A glutamate near the end of a helix marked the site on this target, a pyrroline-5-carboxylate reductase family protein from Mycobacteriales, or possibly one domain of it. The binder was an antibody Fv, numbered sequentially along each chain. All structures and binding effects described here were inferred by computation, not observed.

Target: MTRIAIIGGGKIGEALISGLLQAGHAIRDLVVAEQYQPRAEELIAEYSIRVSTIADAAEGADVIVVAVKPNDVESALTELAKVDLDGDLEQLIVS

Starting design: VH: EVQLVESGGGLVQPDGSLRLSCAVSGYSISEIAQWNWIRQTPGKGLEWVASVGKKGFTNYNPSVKGRITISRDGSKNTFYLQMNSLRAEDTAVYYCAKIDFEGAPRYTDVWGQGTLVTVSS VL: DIQLTQSPSSLSASVGDRVTITCRASKSISYYNFRFLNWYQQKPGRAPKLLIYAASNLQSGVPSRFSGSGSGTDFTLTISSLQPEDFATYYCQQLLEPPYTFGQGTKVEIK

Co-folded model of the target and the binder:
């Protein structure tokens, strides 16, 4: 089972969540890092997706997708750099 | 006033099927909320069964996956629980519930009165 | 799955007593300032009634003698002065991830 961490729950992040689920990916293998509580609650209500911090989302992920706005990419990567990404990580995608 | 009313409970034979309905009034099921079925037995207590969002994405407790389907009908403002291959362990009171996560000032959690499903041996 | 363990499973108390019920999660259910925990009251023959959402927010219409606190894995429901109508069973529920599990319940009875 491929575990996918989606960093950012904005429009791009939601499109990824929706597309992965429609393609048959199991919800239990997805996690989204979203700091804005009302947005996190919308995603939970719609998709039942787990929400976490960047560090927790990245831990044990096979794929990490950075789906934040361009202005936030450096901050997101800085937080990811603090995580000990072991040999389980297969891909890091920045959109 | 938001109200949820279950119907469709009753006595059913093992391996039988039953469809529960949750009629919603005072709120559109197409608005943001999580629409849920939760069941209760003396042995297992309260157990979340399934949920559906406003766009139709569903999720299930692994304990019932493959036998139970949640669905919604926006034109009737109603959501449903289709239960197949019923077992004695499915005997419970079934509640439908609207569960909002925190959001001022419209945060509301509403439950129906429950409908009893009995699977006879 | 996230397991929720309530303590105690039952208690006997008198009207006017301060009652404290705990709920322990098998992993953290609070991230940033999100706390994914609700408390419910249930009387026999009735549906559960929401008391506290997001660990500490009092639901509209719930008396102020009810309060919730905690974060991470440890959460507490407190009834500051128990009233006759408060004899019921209390449940916690986590809302972080499915299955959205409940605690086993705490029955509060008249001493």
């Amino acid at each position: 089972m491929t575990r996918i961490a989606i960093i950012g729950g904005g429009k791009i992040g939601e499109a990824l969540i929706s597309g992965l689920l429609q393609a048959g990916h199991a919800i239990r293998d997805l996690v989204v890092a979203e700091q804005y509580q009302p947005r996190a609650e919308e995603l939970i209500a719609e998709y039942s997706i787990r929400v976490s911090t960047i560090a927790d989302a990245a831990e044990g992920a096979d794929v990490i997708v950075v789906a934040v706005k361009p202005n936030d990419v450096e901050s997101a990567l800085t937080e990811l750099a603090k995580v000990d990404l072991d040999g389980d990580l297969e891909q890091l995608i920045v959109s | 006033e938001v109200q949820l009313v279950e119907s469709g409970g009753g006595l059913v034979q093992p391996d039988g099927s039953l469809r529960l309905s949750c009629a919603v009034s005072g709120y559109s099921i197409s608005e943001i909320a999580q629409w849920n079925w939760i069941r209760q037995t003396p042995g297992k207590g309260l157990e979340w069964v399934a949920s559906v969002g406003k766009k139709g994405f569903t999720n299930y407790n692994p304990s019932v996956k493959g036998r139970i389907t949640i669905s919604r009908d926006g034109s009737k403002n109603t959501f449903y629980l289709q239960m197949n291959s019923l077992r004695a362990e499915d005997t419970a009171v079934y509640y439908c519930a609207k569960i909002d996560f925190e959001g001022a000032p419209r945060y509301t959690d509403v439950w129906g009165q429950g409908t009893l499903v009995t699977v006879s041996s | 799955d996230i397991q929720l363990t309530q303590s105690p499973s039952s208690l006997s108390a008198s009207v006017g007593d301060r009652v404290t019920i705990t709920c322990r999660a098998s992993k953290s259910i609070s991230y940033y300032n999100f706390r994914f925990l609700n408390w419910y009251q249930q009387k026999p023959g009735r549906a559960p009634k929401l008391l506290i959402y997001a660990a500490s927010n009092l639901q509209s219409g719930v008396p102020s003698r009810f309060s919730g606190s905690g974060s991470g894995t440890d959460f507490t429901l407190t009834i500051s002065s128990l009233q006759p109508e408060d004899f019921a069973t209390y449940y916690c529920q986590q809302l972080l991830e499915p299955p959205y599990t409940f605690g086993q319940g705490t029955k509060v009875e008249i001493k």

That glutamate, Glu46, met the heavy-chain CDR-H2 loop, while the light chain reached toward the target's Ser48 and Arg50. Each design was made from, and compared with, the best so far, called the template.

## Design 1

The variant with light-chain L95D and Y100L was expected to bind far less tightly than the template. In CDR-L3, Leu95 had grazed the target's Ile44 and Tyr100 had hydrogen-bonded to Ser48. Leucine cannot make that bond, but the variant yielded no reliable pose in which to trace the cause.

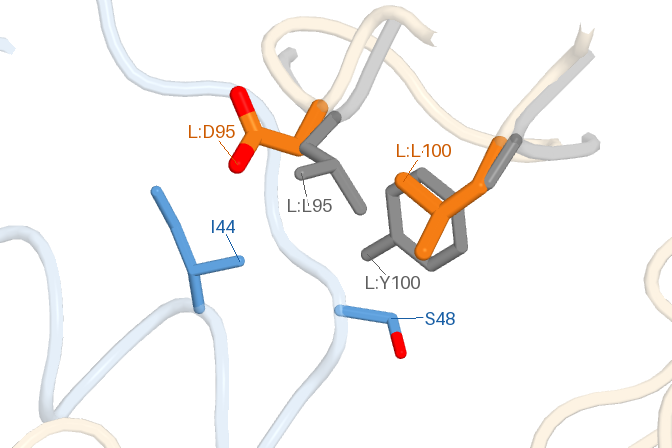
Light-chain L95D and Y100L are overlaid on the earlier pose near Ile44 and Ser48, with old side chains gray, new ones orange and target residues blue. In every panel, a dashed line is a polar contact in that particular model; the text goes by what most predictions agree on, which may be fewer bonds.

## Design 2

Heavy-chain F57V with light-chain L95H probably meant a large loss in predicted affinity. Phe57, in CDR-H2, had lain against the target's Ser18, Leu21, Gln22, Glu46 and Tyr47. Valine was presumably too short to span this patch, although no dependable pose emerged.

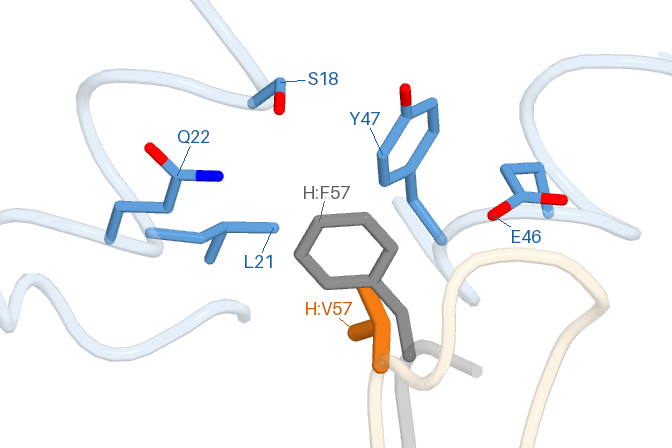
Heavy-chain F57V is shown with the target's Ser18, Leu21, Gln22, Glu46 and Tyr47.

## Design 3

Following heavy-chain F57V and light-chain L96F, predicted binding was sharply reduced. Leu96, in CDR-L3, had only skirted the target's Ile49, Arg50 and Val51. The pose was again uncertain, and the recurring loss of Phe57 was the likelier cause.

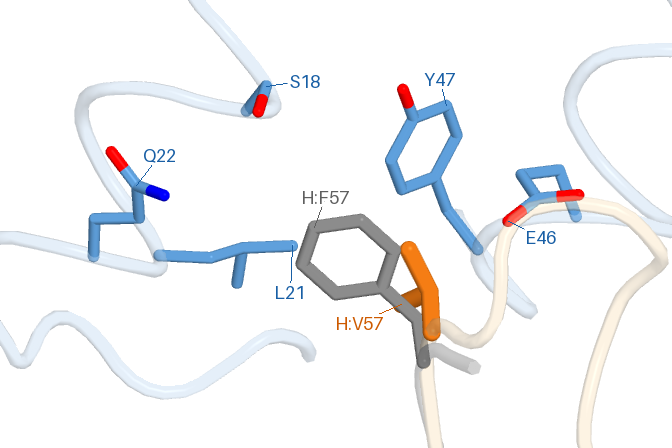
Heavy-chain F57V appears beside the target's Ser18, Leu21, Gln22, Glu46 and Tyr47.

## Design 4

Heavy-chain A33K, N59F and F101V were combined with light-chain L96F, and the computed outcome was an improvement. Phe59, in CDR-H2, extended the asparagine's contact with the target's Ser48 to Ile27 and Tyr47, which offer nonpolar surface to a ring. Phe96 settled against Arg50, whose flat guanidinium suits aromatic partners.

Lys33, in CDR-H1, remained peripheral, while Val101, in CDR-H3, kept Ala45 but gave up Glu41 and Ile44. No edit could be credited alone, and all four entered the template.

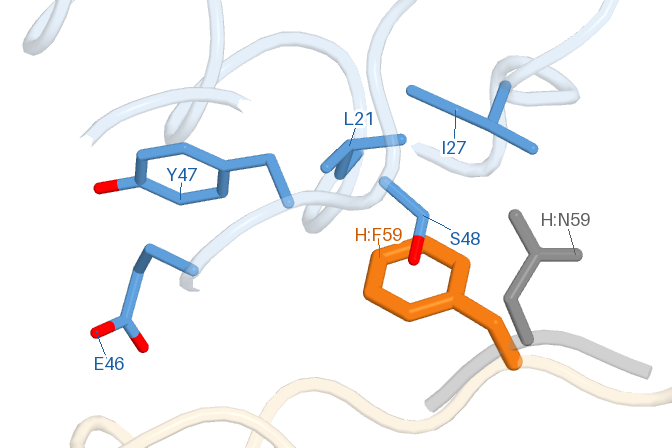
Heavy-chain N59F is shown among the target's Leu21, Ile27, Glu46, Tyr47 and Ser48.

## Design 5

Set against the template, the variant with heavy-chain S51R, G53N and K54L and light-chain F96D was far inferior in modelled binding. Arg51 and Asn53 gained hydrogen bonds to the target's Ser48 and Glu46 backbone, respectively. However, heavy-chain positions 54 and 55 lost their backbone bonds to Glu46, suggesting that bulkier neighbours had disturbed CDR-H2. Asp96 touched Arg50 without forming a salt bridge.

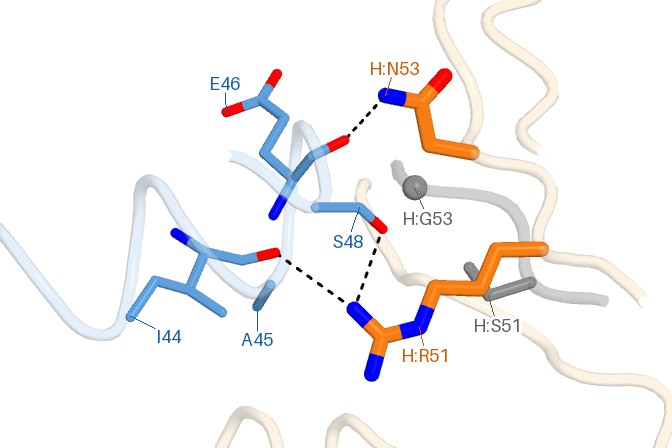
Heavy-chain G53N and S51R are drawn with the target's Ile44, Ala45, Glu46 and Ser48.

## Design 6

Heavy-chain F57L and R106M, with light-chain Y32L and F34I, greatly weakened the predicted interaction. Leu57 fell short of the target's Ser18. In CDR-H3, neutral Met106 lost the arginine's salt bridge and backbone bond to Glu41. In CDR-L1, Leu32 let go of Thr53, and Ile34 exchanged Gln35 for Glu41. Reduced coverage and the lost charge pair may both have mattered.

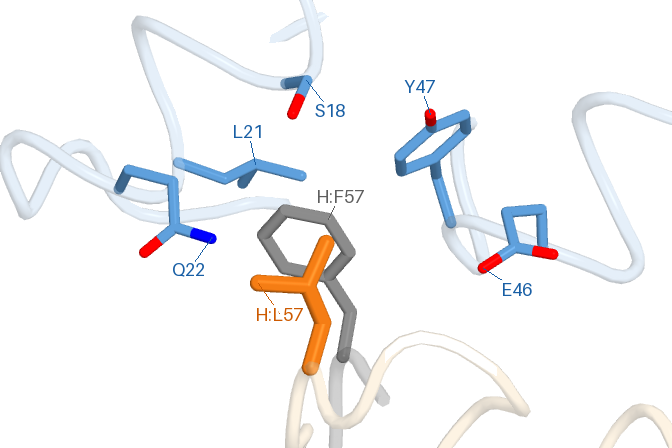
Heavy-chain F57L is shown against the target's Ser18, Leu21, Gln22, Glu46 and Tyr47.

## Design 7

The variant with heavy-chain Q34R and light-chain E97D was expected to bind much less tightly. Arg34, in CDR-H1, touched the target's Ala45 but lacked the glutamine's bond to its backbone. Asp97, in CDR-L3, lost the salt bridge to Arg50, plausibly because aspartate is one methylene shorter than glutamate.

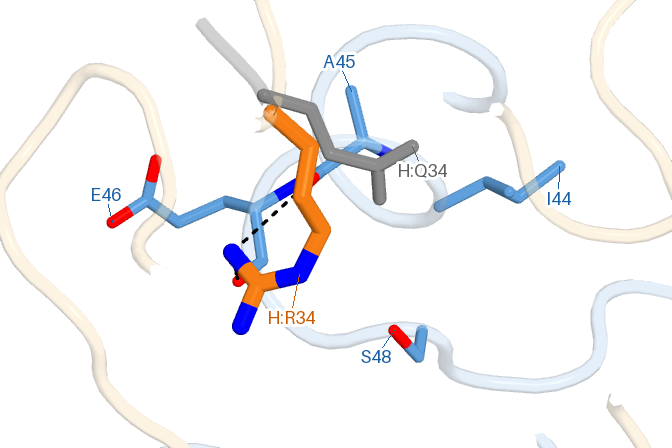
Heavy-chain Q34R appears with the target's Ile44, Ala45, Glu46 and Ser48.

## Design 8

For heavy-chain K55N and R106E with light-chain Y31G and Y32G, the forecast was a loss in affinity. Asn55 added a hydrogen bond to the target's Glu46 but surrendered the salt bridge to Glu14. Glu106 lost steady contact, perhaps repelled by Glu41. The glycines stripped CDR-L1 of rings that had covered the target around Thr53.

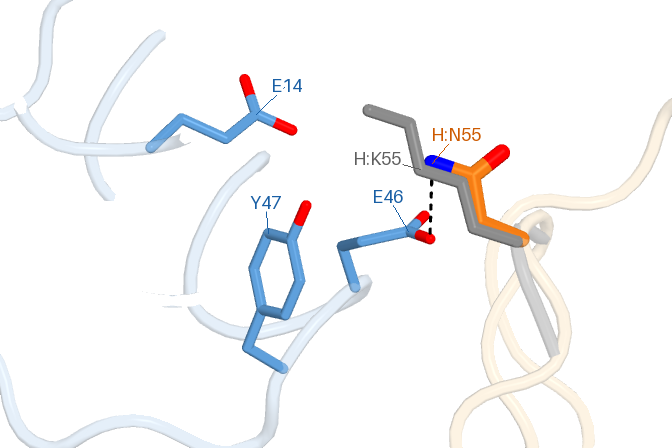
Heavy-chain K55N is drawn with the target's Glu14, Glu46 and Tyr47.

## Design 9

After heavy-chain K55M and R106K and light-chain Y32L and F96Y, computed binding fell steeply. Met55 preserved the contacts with the target's Glu46 but could not pair with Glu14. Lys106 lost Glu41 despite keeping its charge, hinting that arginine's reach or shape mattered in this pose. Leu32 again missed Thr53, while Tyr96 stayed on Arg50.

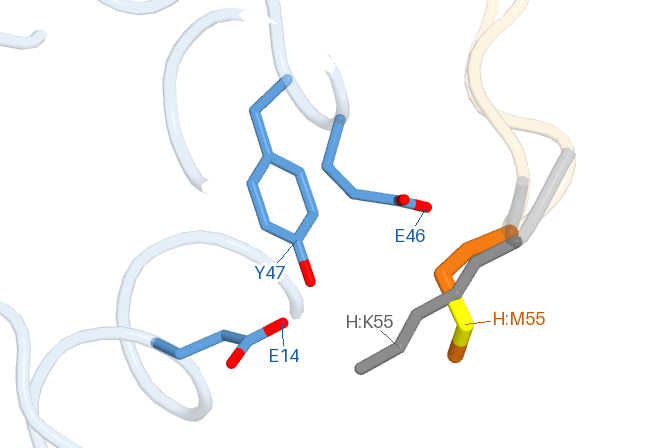
Heavy-chain K55M is shown near the target's Glu14, Glu46 and Tyr47.

## Design 10

Heavy-chain Q34R was paired with light-chain F34K, and the predicted result was an improvement. The pose shifted. Arg34 now bonded to the target's backbone at both Ala45 and Glu46, where a helix end can offer carbonyls to a cation, and heavy-chain Gly56 gained a backbone bond to Glu46. Light-chain Lys34 left Gln35 and Gln37 for the Val51 backbone.

Both edits joined the template. Q34R had also been in Design 7, so its value apparently depended on the accompanying edit and the pose.

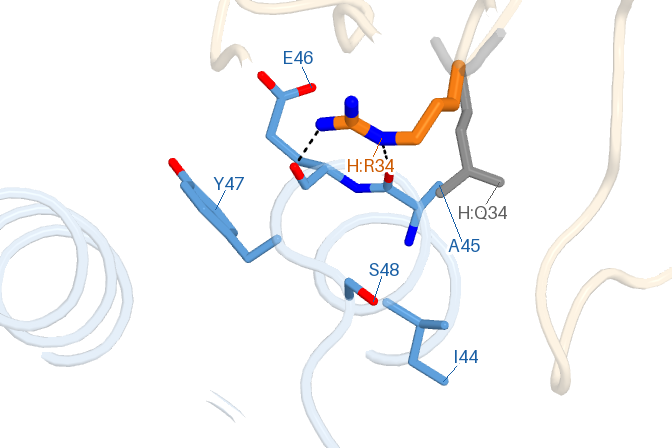
Heavy-chain Q34R is drawn beside the target's Ile44, Ala45, Glu46, Tyr47 and Ser48.

## Design 11

Compared with the template, the variant with heavy-chain R34K and light-chain Y31G was markedly inferior in predicted binding. The pose moved, and Lys34 bonded to the target's Ser48 instead of the helix backbone, perhaps for want of arginine's forked hydrogen-bonding tip. Gly31 forfeited the tyrosine's packing around Val31, Arg50 and Ser52, along with its bonds to Ser52 and the Asp56 backbone.

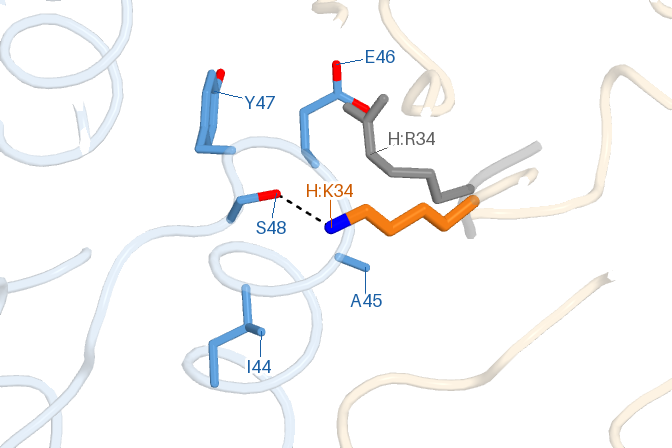
Heavy-chain R34K appears with the target's Ile44, Ala45, Glu46, Tyr47 and Ser48.

## Design 12

Heavy-chain K33Y and light-chain F36Y together strengthened the modelled interaction. Tyr33 rested on the target's Ala45, as the lysine had, and Tyr36, in CDR-L1, kept the phenylalanine's contact with Arg50. These little-changed contacts did not explain the gain. Both edits were carried into the template.

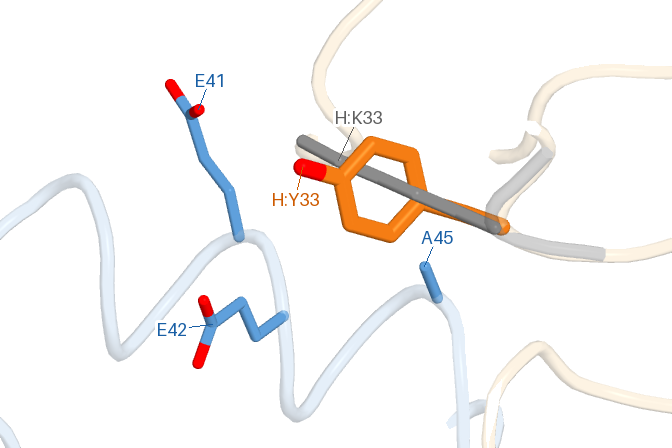
Heavy-chain K33Y is shown with the target's Glu41, Glu42 and Ala45.

## Design 13

The variant with heavy-chain Y33K and light-chain P98L was expected to bind far less tightly. Lys33 still touched the target's Ala45, but Leu98 lay on Ser48, whereas the proline had met Ile27. As the pose shifted, heavy-chain Gly56 and Phe57 lost their backbone bonds to Glu46. Proline's rigidity may have been holding CDR-L3 in place.

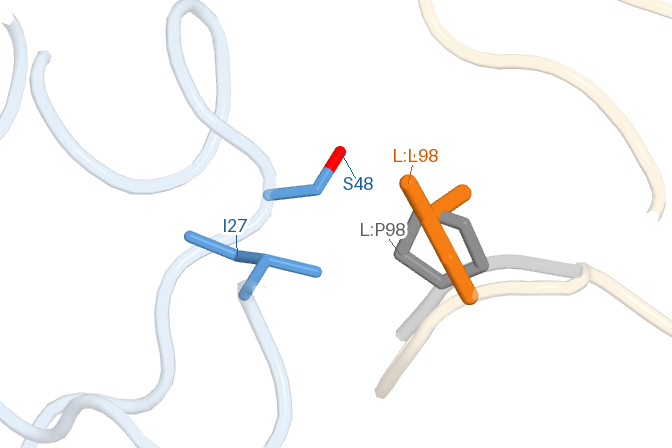
Light-chain P98L is shown with the target's Ile27 and Ser48, the old binder laid onto the new pose.

## Design 14

Heavy-chain G56N and F57I with light-chain S28N and E97Y pointed to a large loss in computed affinity. Asn56 lost the backbone bond to the target's Glu46, and Ile57 abandoned Ser18, Leu21 and Gln22. Both light-chain edits loosened the hold on Arg28: Asn28, in CDR-L1, lost a backbone bond, and uncharged Tyr97 lost the salt bridge that Glu97 now made there.

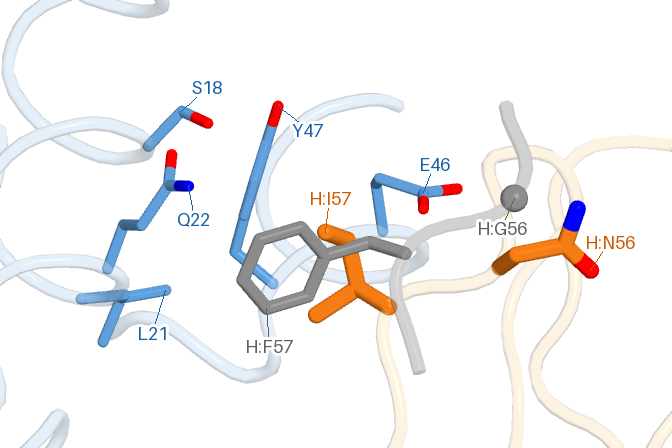
Heavy-chain F57I and G56N are drawn with the target's Ser18, Leu21, Gln22, Glu46 and Tyr47.

## Design 15

Following heavy-chain G103A and P105V and light-chain Y32F and F96I, predicted binding was greatly reduced. Both CDR-H3 positions lost touch with the target's Glu41. Phe32 lacked the hydroxyl that had bonded to Glu59. Ile96 still touched Arg50 but lost the backbone bond to it and the contact with Arg28, suggesting that a broad ring bridged these arginines better.

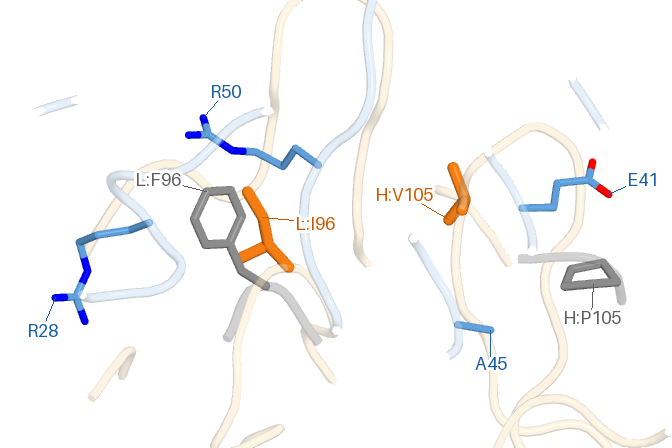
Light-chain F96I and heavy-chain P105V appear with the target's Arg28, Glu41, Ala45 and Arg50.

## Design 16

The edits were heavy-chain A104N and light-chain P98L, and the modelled outcome was a steep decline. Asn104, in CDR-H3, lost the alanine's contact with the target's Ala45. As in Design 13, Leu98 traded Ile27 for Ser48, the pose shifted, and heavy-chain Phe57 lost its bond to Glu46. The repetition implicated P98L without isolating it.

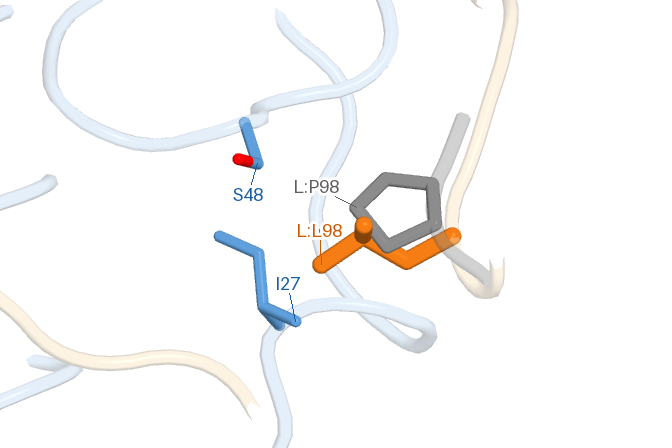
Light-chain P98L is drawn near the target's Ile27 and Ser48, with the old binder overlaid on the new pose.

## Design 17

Set against the template, the variant with heavy-chain Y33I, A104N and P105Y and light-chain F96E was far inferior in predicted binding. Ile33 and Tyr105 lost the target's Ala45 and Glu41, respectively. Asn104 bonded to Gln37 and Glu96 formed a salt bridge with Arg50, but these gains apparently could not offset the lost packing and light-chain Tyr31's broken bonds to Ser52 and Asp56.

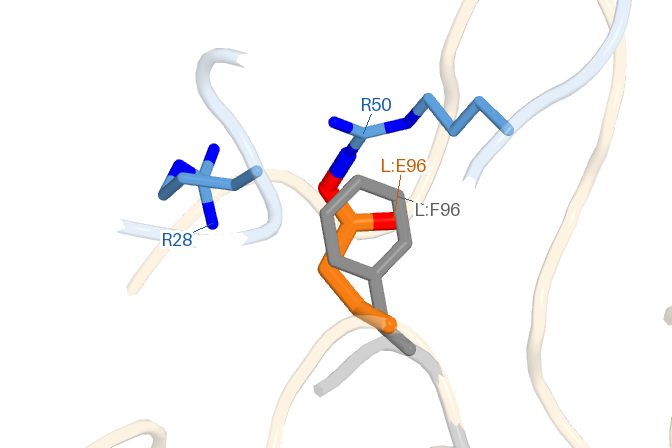
Light-chain F96E is shown with the target's Arg28 and Arg50.

## What the predictions favored

Design 12 was the best overall, with a confidently modelled interface and far better predicted binding than the start. It carried heavy-chain A33Y, Q34R, N59F and F101V and light-chain F34K, F36Y and L96F.

Final design: VH: EVQLVESGGGLVQPDGSLRLSCAVSGYSISEIYRWNWIRQTPGKGLEWVASVGKKGFTFYNPSVKGRITISRDGSKNTFYLQMNSLRAEDTAVYYCAKIDVEGAPRYTDVWGQGTLVTVSS VL: DIQLTQSPSSLSASVGDRVTITCRASKSISYYNKRYLNWYQQKPGRAPKLLIYAASNLQSGVPSRFSGSGSGTDFTLTISSLQPEDFATYYCQQLFEPPYTFGQGTKVEIK

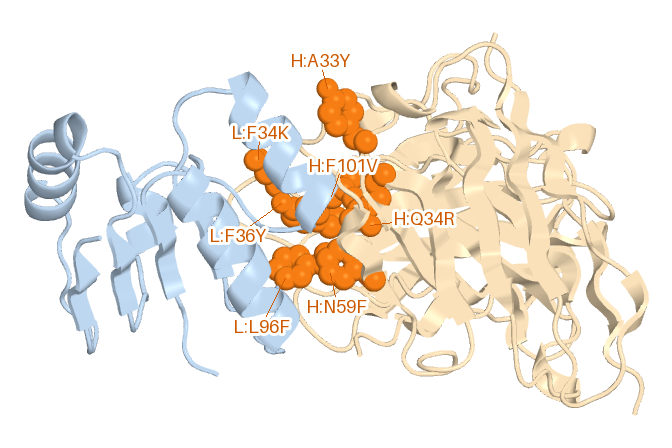
The final complex shows the target in pale blue, the binder in pale orange and side chains that differ from the start as orange spheres.

In the heavy chain, the predictions favored enclosing the target's Glu46 with the CDR-H2 backbone, including Gly56, while Arg34 bonded to the helix end and Lys55 supplied a positive charge for Glu14. Aromatic rings suited position 57, over Leu21 and Tyr47, and position 59, beside Ile27. Tyr33 and small Ala104 covered Ala45, and Pro105 met Glu41.

In the light chain, they favored a ring at 96 against the target's Arg28 and Arg50, a long acid at 97 for Arg28, and proline at 98 against Ile27. Tyrosines at 31, 32 and 100 offered hydrogen bonds to Ser52, Glu59 and Ser48, respectively.

Because edits always came in groups, these preferences remained inferences. The predictions argued against replacing those rings with aliphatic residues or glycine, removing the charge pairs, crowding CDR-H2, or buying a new polar contact at the cost of established packing.